The target was a predicted transcriptional regulator from Faecalibacterium, possibly just one domain of it: MIATTRCKGGREQVREYLIEAREKAGLTQQDVANRIGISRQYYQMVETGERQKRMDLSLAGGLSVVLNIPIAEIVQRESAAQESERQEGGAHDAET

The starting binder was a 115-residue nanobody (VHH): QVQLQESGGGLVQAGGSLRLSCAASGSISSALGMTWYRQAPGKQREWVATMMSSGTLDYASSVEGRFTLSRDNAKNTVYLQMNSLKPEDTAVYYCNLLTLSGRYWGQGTQVTVSS

Co-folded model of the target and the binder:
Amino acid sequence: MIATTRCKGGREQVREYLIEAREKAGLTQQDVANRIGISRQYYQMVETGERQKRMDLSLAGGLSVVLNIPIAEIVQRESAAQESERQEGGAHDAET
Amino acid sequence: QVQLQESGGGLVQAGGSLRLSCAASGSISSALGMTWYRQAPGKQREWVATMMSSGTLDYASSVEGRFTLSRDNAKNTVYLQMNSLKPEDTAVYYCNLLTLSGRYWGQGTQVTVSS
């Protein structure tokens, strides 16, 4: 059995802000997925951080429209998550 | 503001292939993704496959491995190559474009797979 391997600094990060926005809007994961045009399973993984660890800009735009989240807030939260991952990695990139 | 034109539907025997096209005209600079849905008579519309403008692809489990998305950027067209077709694939297929300004639907194209 091949085990799933992660770097210690590459832990999945749940996107609670998406969950909160969806619940505030009264939508299920299926509702959001259908409006975005992706599978419910894929959207669930986006919420848990298992997919889109670096969120595509097109997905961010879709989520902004569907969940009524200002695009700047999505950018801010995603940028903060990426900075935390870099700092936990710690290593200076010695390669060009 | 955006118009979508599906084409490529028809009647095929089980095991056969079809290639659907969804051509977009008008302003698509704010496009976020293009999605294929299908609806068989008496059933709810179901999601089939999506290409996000980033290039990310996602397929329904019922079609994964048999259907393939591709695009021609010069023609603003997304293709759905459907192989190993089954009678349960019989439906009207719709393309849908999600943009920052809203969602746009094509008129649909009939796919009929005979056993």
């Amino acid at each position: 059995m091949i085990a799933t391997t992660r770097c210690k600094g590459g832990r999945e990060q749940v996107r609670e802000y998406l969950i909160e926005a969806r619940e505030k809007a009264g939508l299920t994961q299926q509702d959001v997925a259908n409006r975005i045009g992706i599978s419910r399973q894929y959207y669930q993984m986006v919420e848990t951080g298992e997919r889109q660890k670096r969120m595509d800009l097109s997905l961010a735009g879709g989520l902004s429209v569907v969940l009524n989240i200002p695009i700047a807030e999505i950018v801010q939260r995603e940028s903060a998550a990426q900075e935390s991952e870099r700092q936990e990695g710690g290593a200076h990139d010695a390669e060009t | 503001q955006v118009q979508l034109q599906e084409s490529g539907g028809g009647l095929v025997q089980a095991g056969g292939s079809l290639r659907l096209s969804c051509a977009a005209s008008g302003s698509i600079s704010s496009a976020l993704g293009m999605t294929w849905y299908r609806q068989a008579p008496g059933k709810q519309r179901e999601w089939v496959a999506t290409m996000m403008s980033s290039g990310t692809l996602d397929y329904a489990s019922s079609v994964e491995g048999r259907f393939t998305l591709s695009r021609d950027n010069a023609k603003n067209t997304v293709y759905l190559q459907m192989n190993s077709l089954k009678p349960e694939d019989t439906a009207v297929y719709y393309c849908n474009l999600l943009t920052l300004s809203g969602r746009y639907w094509g008129q649909g194209t009939q796919v009929t797979v005979s056993s």

The site took in the target's helical residues N34, R35, I36, Y42, S58, L59, G61, G62, V65 and V66, along with loop residues G37, I38, S39, Q52 and D56. The nanobody met it with all three CDRs and with framework residues Y37 and W47. Numbering runs sequentially along each chain and follows no antibody scheme. Every structure and binding effect here was computed, and none was measured. Each variant was compared with its parent, meaning the best design up to that point.

The first mutation was S to D at position 54, in CDR2, where the serine hydrogen-bonded to the target's D56 and rested against it. Predicted affinity fell sharply relative to the parent. The variant had no reliable bound structure, but the chemistry suggested a cause: a hydroxyl can donate a hydrogen bond to a carboxylate, whereas a second carboxylate would repel it.

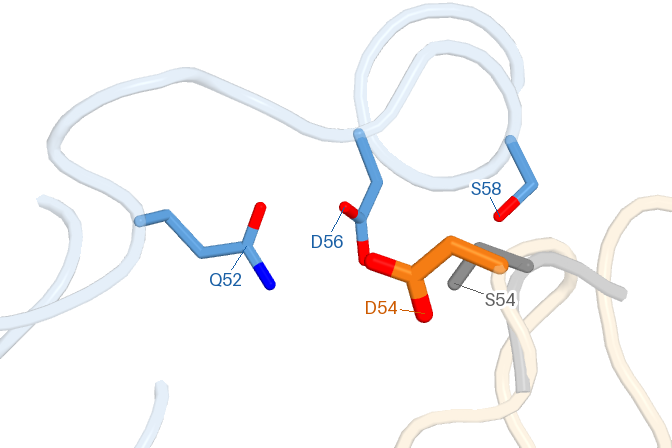
S to D at binder position 54, laid onto the parent's pose near target Q52, D56 and S58, with the old side chain gray, the new one orange and target residues blue. Throughout, dashed lines are the polar contacts of just the one model drawn; some don't hold up in repeat predictions, and the text doesn't count them.

Next came M to L at position 52, also in CDR2. The methionine only grazed target residues I38, D56, S58 and L59. Following the mutation, the binder was predicted to bind more weakly, and its placement became uncertain. Leucine is similarly hydrophobic but shorter and branched, so it may have lacked the reach and flexibility to fit among those residues.

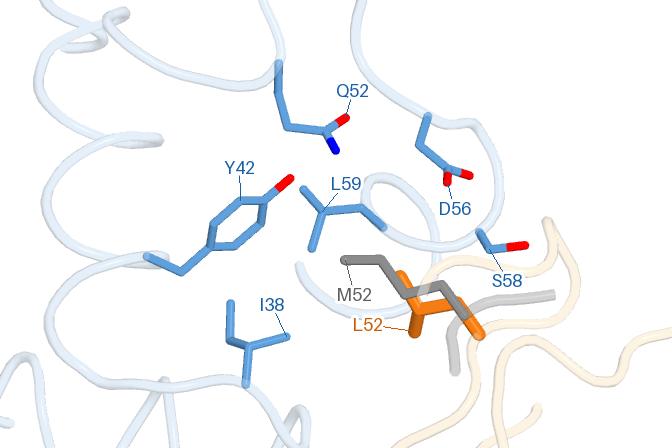
M to L at binder position 52, with target I38, Y42, D56, S58 and L59.

D to E at position 58 changed a CDR2 aspartate that hydrogen-bonded to both the side chain and the backbone of target S39. Introducing it lowered the computed affinity, and no dependable pose emerged. The extra methylene probably moved the carboxylate out of register with S39, leaving a charge at the interface with nothing to compensate for it.

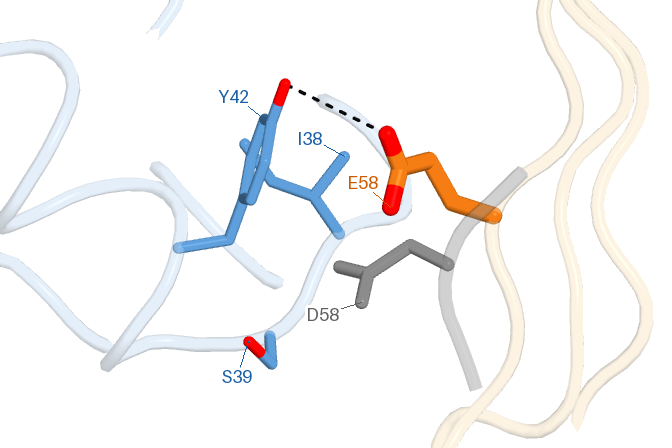
D to E at binder position 58, beside target I38, S39 and Y42.

In CDR1, L to K at position 32 replaced a leucine that lay against target G61. The predicted verdict was a large loss, with no trustworthy model of the complex. A glycine in a helix leaves a shallow patch that a neighboring hydrophobic side chain can cover, and lysine likely brought a charge to a spot poorly suited to one.

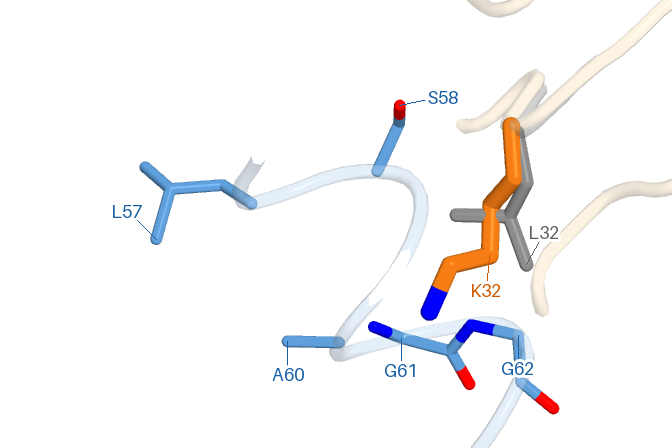
L to K at binder position 32, overlaid on the parent's pose near target S58, G61 and G62.

R to Q at position 103 altered CDR3, where the arginine packed against target R35 and hydrogen-bonded to its backbone. Modelled affinity dropped far below the parent's, and the binder could not be placed with confidence. Glutamine can still donate hydrogen bonds, but it is shorter and neutral, and perhaps could not make both contacts at once.

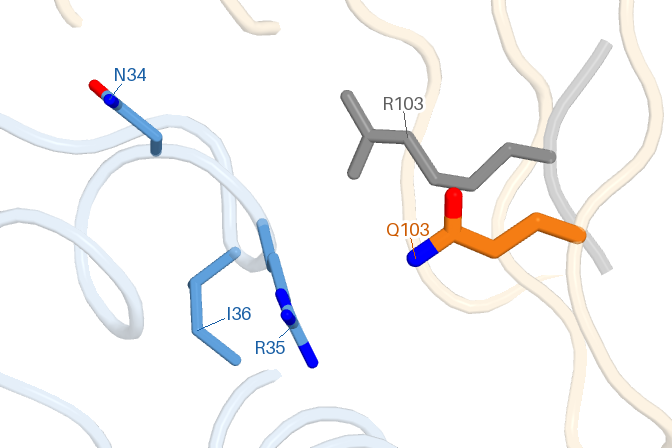
R to Q at binder position 103, with target N34, R35 and I36.

L to N at position 32 returned to the leucine covering target G61. This variant was expected to bind much more weakly, and it gave no convincing pose. Asparagine is near leucine in size and carries no charge, so together with the lysine result it suggested that this patch needed a nonpolar surface.

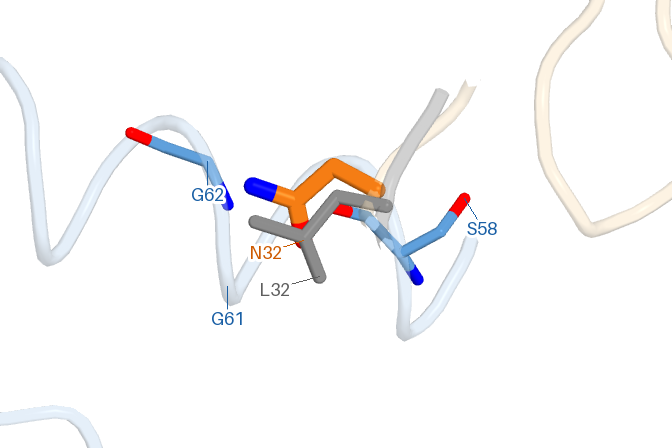
L to N at binder position 32, set on the parent's pose beside target S58, G61 and G62.

S to N at position 54 put an amide in place of the hydroxyl bonded to target D56. The mutation greatly reduced predicted affinity and left the binding mode unresolved. Since asparagine is neutral and can donate hydrogen bonds, charge repulsion could not be the whole story at this position. Serine's small size and exact geometry probably mattered too.

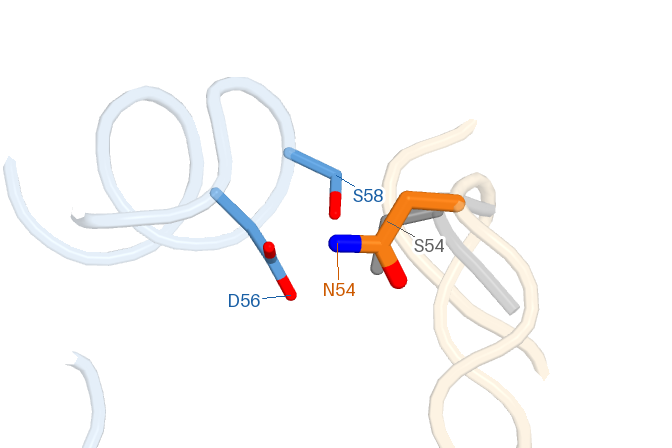
S to N at binder position 54, superimposed on the parent's pose near target D56 and S58.

Another variant carried R to M at position 103, exchanging the arginine that lay along target R35 and bonded to its backbone. It came out as a heavy loss in the predictions, without a credible complex. Methionine offers a long, flexible chain for packing but no side-chain donor, which suggested that packing alone was insufficient.

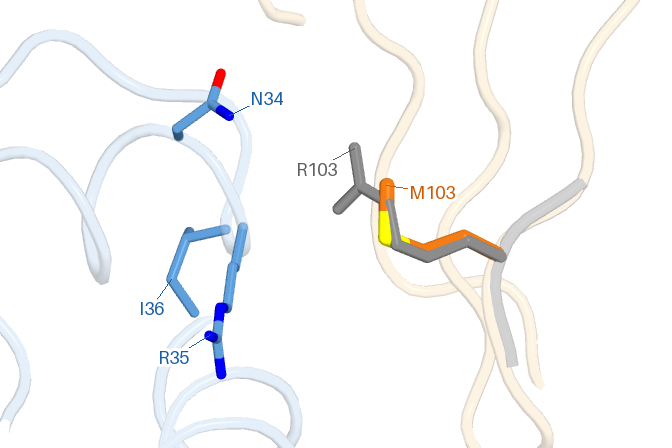
R to M at binder position 103, laid onto the parent's pose with target N34, R35 and I36.

R to K at position 103 kept a positive charge on the residue contacting target R35. Against the parent, computed affinity decreased steeply, and the pose was again uncertain. Charge was apparently not enough either. Arginine's flat guanidinium group can stack on another arginine while donating hydrogen bonds, a combination that lysine's amine reproduces poorly.

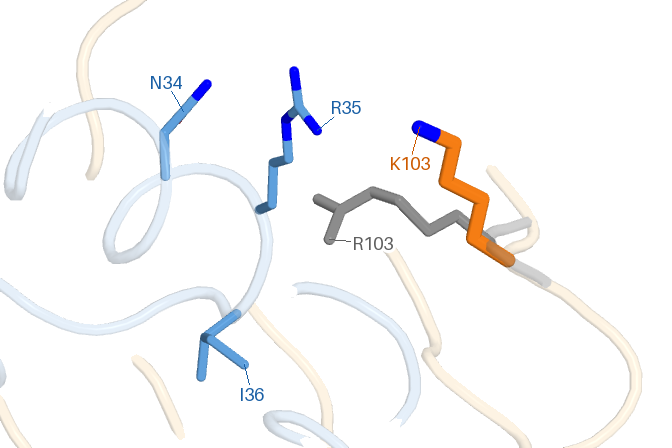
R to K at binder position 103, overlaid on the parent's pose by target N34, R35 and I36.

T to N at position 35 changed a CDR1 threonine that sat against target G37. With it, the nanobody was predicted to bind far less strongly. No reliable structure was available to show why, though the longer, more polar amide may have fitted badly where the target's backbone came so close.

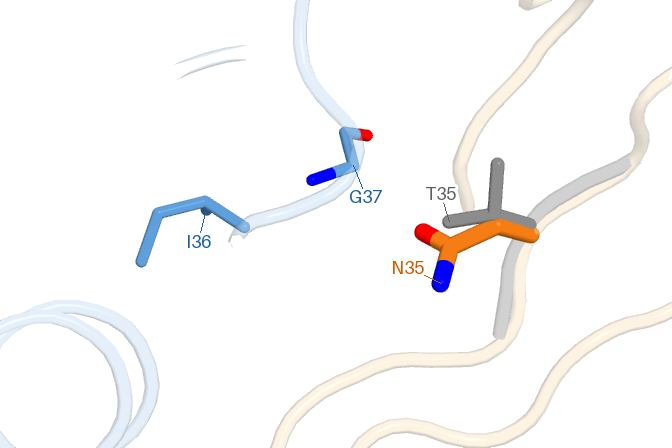
T to N at binder position 35, placed on the parent's pose next to target I36 and G37.

T to F at position 56 replaced a CDR2 threonine that hydrogen-bonded to target D56. Introducing the mutation increased predicted affinity, and this variant became the parent. The ring packed against target I38 and Y42, and also against T96, a contact I would trust less because it involved the very end of the target chain. The binder's D58 gained packing on target I38, while its T35 lost contact with target G37 and its W47 lost a hydrogen bond to the G37 backbone. Covering the hydrophobic I38 and Y42 surface seemingly outweighed the hydrogen bonds given up.

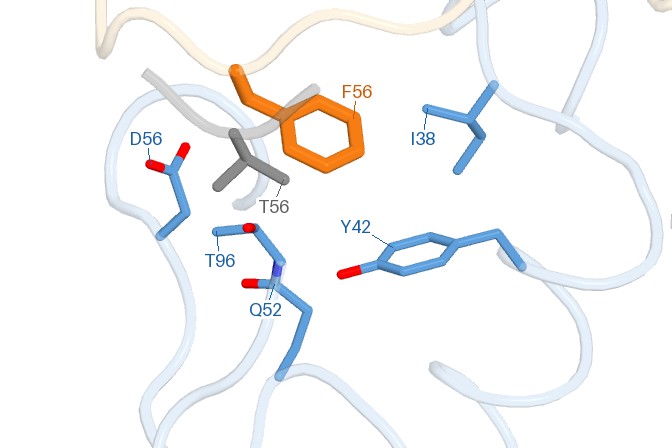
T to F at binder position 56, with target I38, Y42, D56 and T96.

On that parent, M to G at position 52 removed a side chain that now packed against target S58 and L59. The computed result was a large loss, and no well-defined complex remained. Glycine would leave a gap and loosen the CDR2 backbone. As with leucine, the likely lesson was that methionine's length and shape filled this space well.

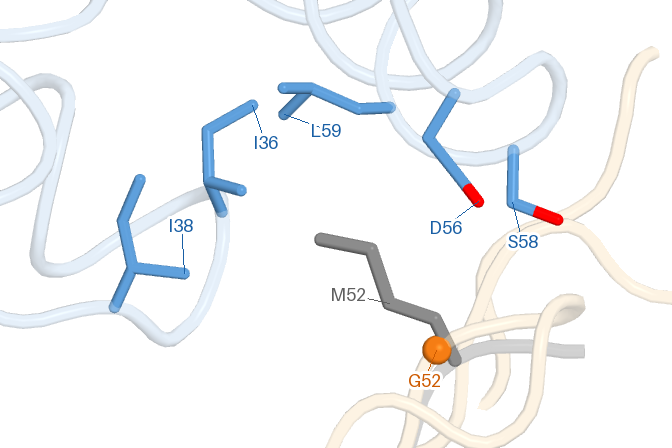
M to G at binder position 52, laid onto the parent's pose among target I38, D56, S58 and L59.

D to F at position 58 exchanged an aspartate that, in this parent, packed on target I38 and hydrogen-bonded to the backbone of target S39. Predicted affinity rose greatly, and the variant became the new parent, keeping F56 as well. The binder's F58 packed against target I38 and Y42, while F56 left those two residues and settled against target D56. The binder's W47 also regained its hydrogen bond to the target's G37 backbone. Position 58 appeared better placed than 56 to cover the hydrophobic patch. The earlier glutamate result therefore probably reflected a misplaced charge more than a lack of room.

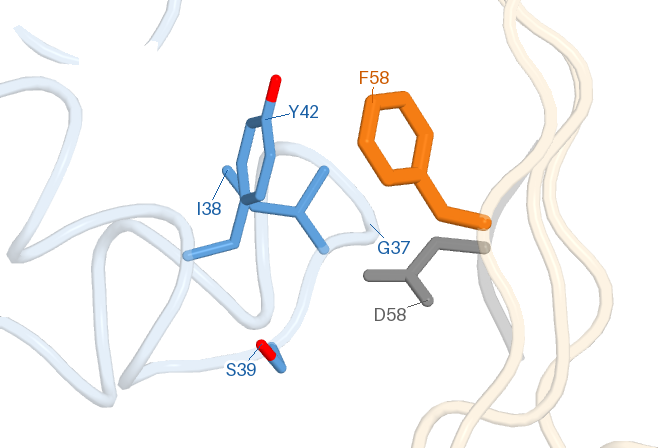
D to F at binder position 58, with target G37, I38, S39 and Y42.

S to L at position 54 changed a serine that now hydrogen-bonded to target D56 and, through a backbone hydrogen bond, to target S58. Following this mutation, modelled binding was much weaker. Leucine kept the backbone bond to S58 but lost the bond to D56. With the aspartate and asparagine results, this pointed to a need for a small donor beside the target's carboxylate.

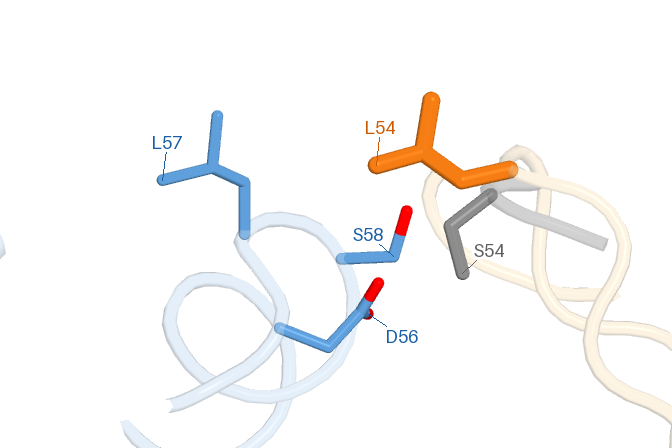
S to L at binder position 54, near target D56, L57 and S58.

R to S at position 103 shortened the residue that still packed on target R35 and bonded to its backbone. The change cut predicted affinity severely, and the binder had no dependable placement. Serine was presumably too short to make either contact, and the two phenylalanines in CDR2 did not make the arginine dispensable.

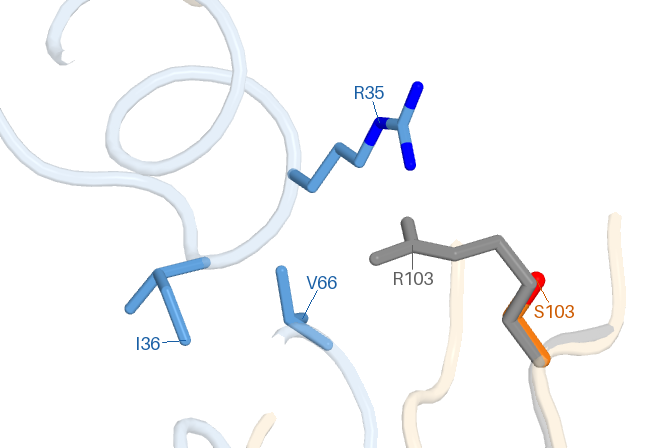
R to S at binder position 103, set on the parent's pose with target R35, I36 and V66.

L to G at position 98, in CDR3, removed a leucine that had packed on target I36 at the start but now only brushed target R35, G62 and V65. The prediction was a large loss, with no confident complex. Such light contacts did not explain an effect that size. The leucine may have supported the shape of CDR3, which glycine would make more flexible.

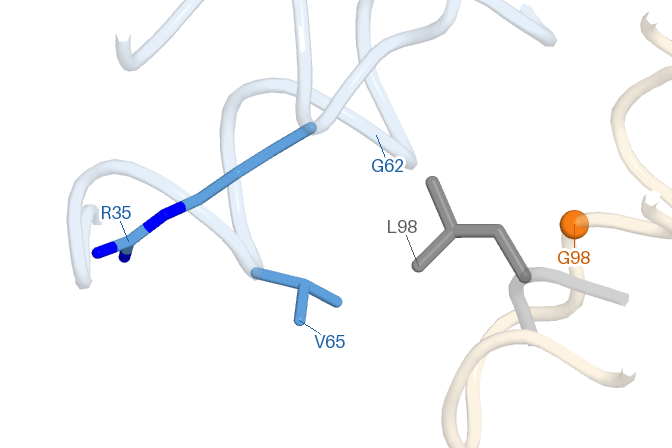
L to G at binder position 98, beside target R35, G62 and V65.

T to N at position 50 replaced a CDR2 threonine that packed on target G37 and hydrogen-bonded to its backbone. Computed affinity fell well below the parent's, a large decrease. Asparagine kept both contacts, but others disappeared: the binder's W47 lost its hydrogen bond to target G37, M52 its packing on target S58, and R103 its packing on target R35. The longer side chain probably nudged the binder out of position, so preserving the local contacts did not preserve the interface.

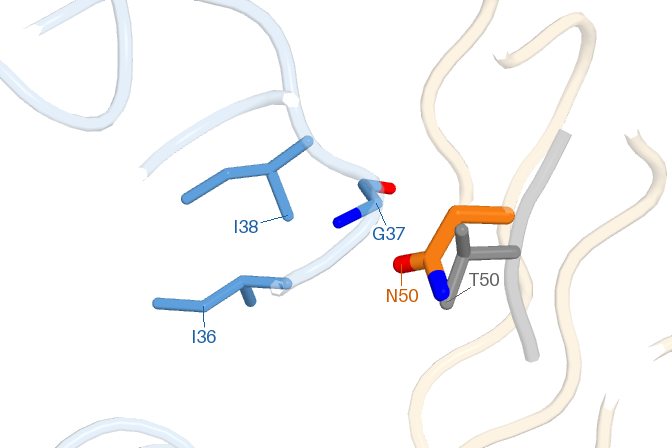
T to N at binder position 50, with target I36, G37 and I38.

The best design overall carried two mutations, T to F at position 56 and D to F at position 58. It was predicted to bind far more strongly than the starting nanobody, with a confidently modelled interface. Its sequence was: QVQLQESGGGLVQAGGSLRLSCAASGSISSALGMTWYRQAPGKQREWVATMMSSGFLFYASSVEGRFTLSRDNAKNTVYLQMNSLKPEDTAVYYCNLLTLSGRYWGQGTQVTVSS

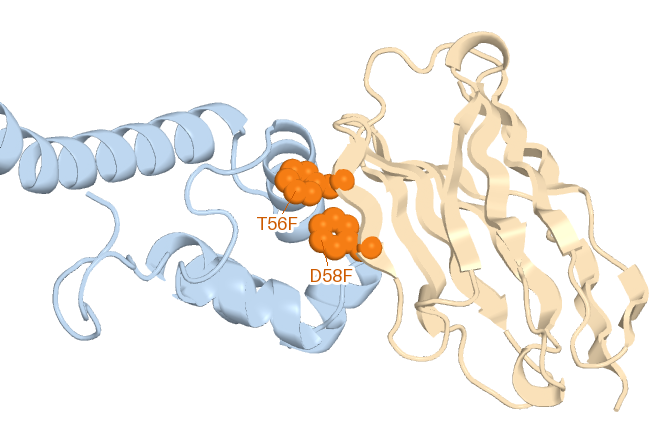
The whole final complex, with the target pale blue, the binder pale orange and the side chains that differ from the start as orange spheres.

Taken together, the predictions favored aromatic cover for the target's I38 and Y42, supplied by F at binder position 58 with a second F at 56 resting on target D56. F58 was only tried alongside F56, so its effect alone remained unknown. They also favored a small hydroxyl at binder position 54 for target D56, methionine at 52 against target S58 and L59, hydrophobic leucine at 32 over target G61, and arginine at 103 along target R35.

Around target G37, compact threonines were preferred to asparagine at binder positions 35 and 50. The binder's Y37 bonded to the backbone of target N34, and its W47 lay across target G37 to S39, but neither was mutated. The changes to avoid, by these predictions, were polar or charged residues at binder position 32, larger residues at 54, a carboxylate at 58, substitutes for R103, and glycine at 52 or 98, even where the existing side chain seemed to touch the target only lightly.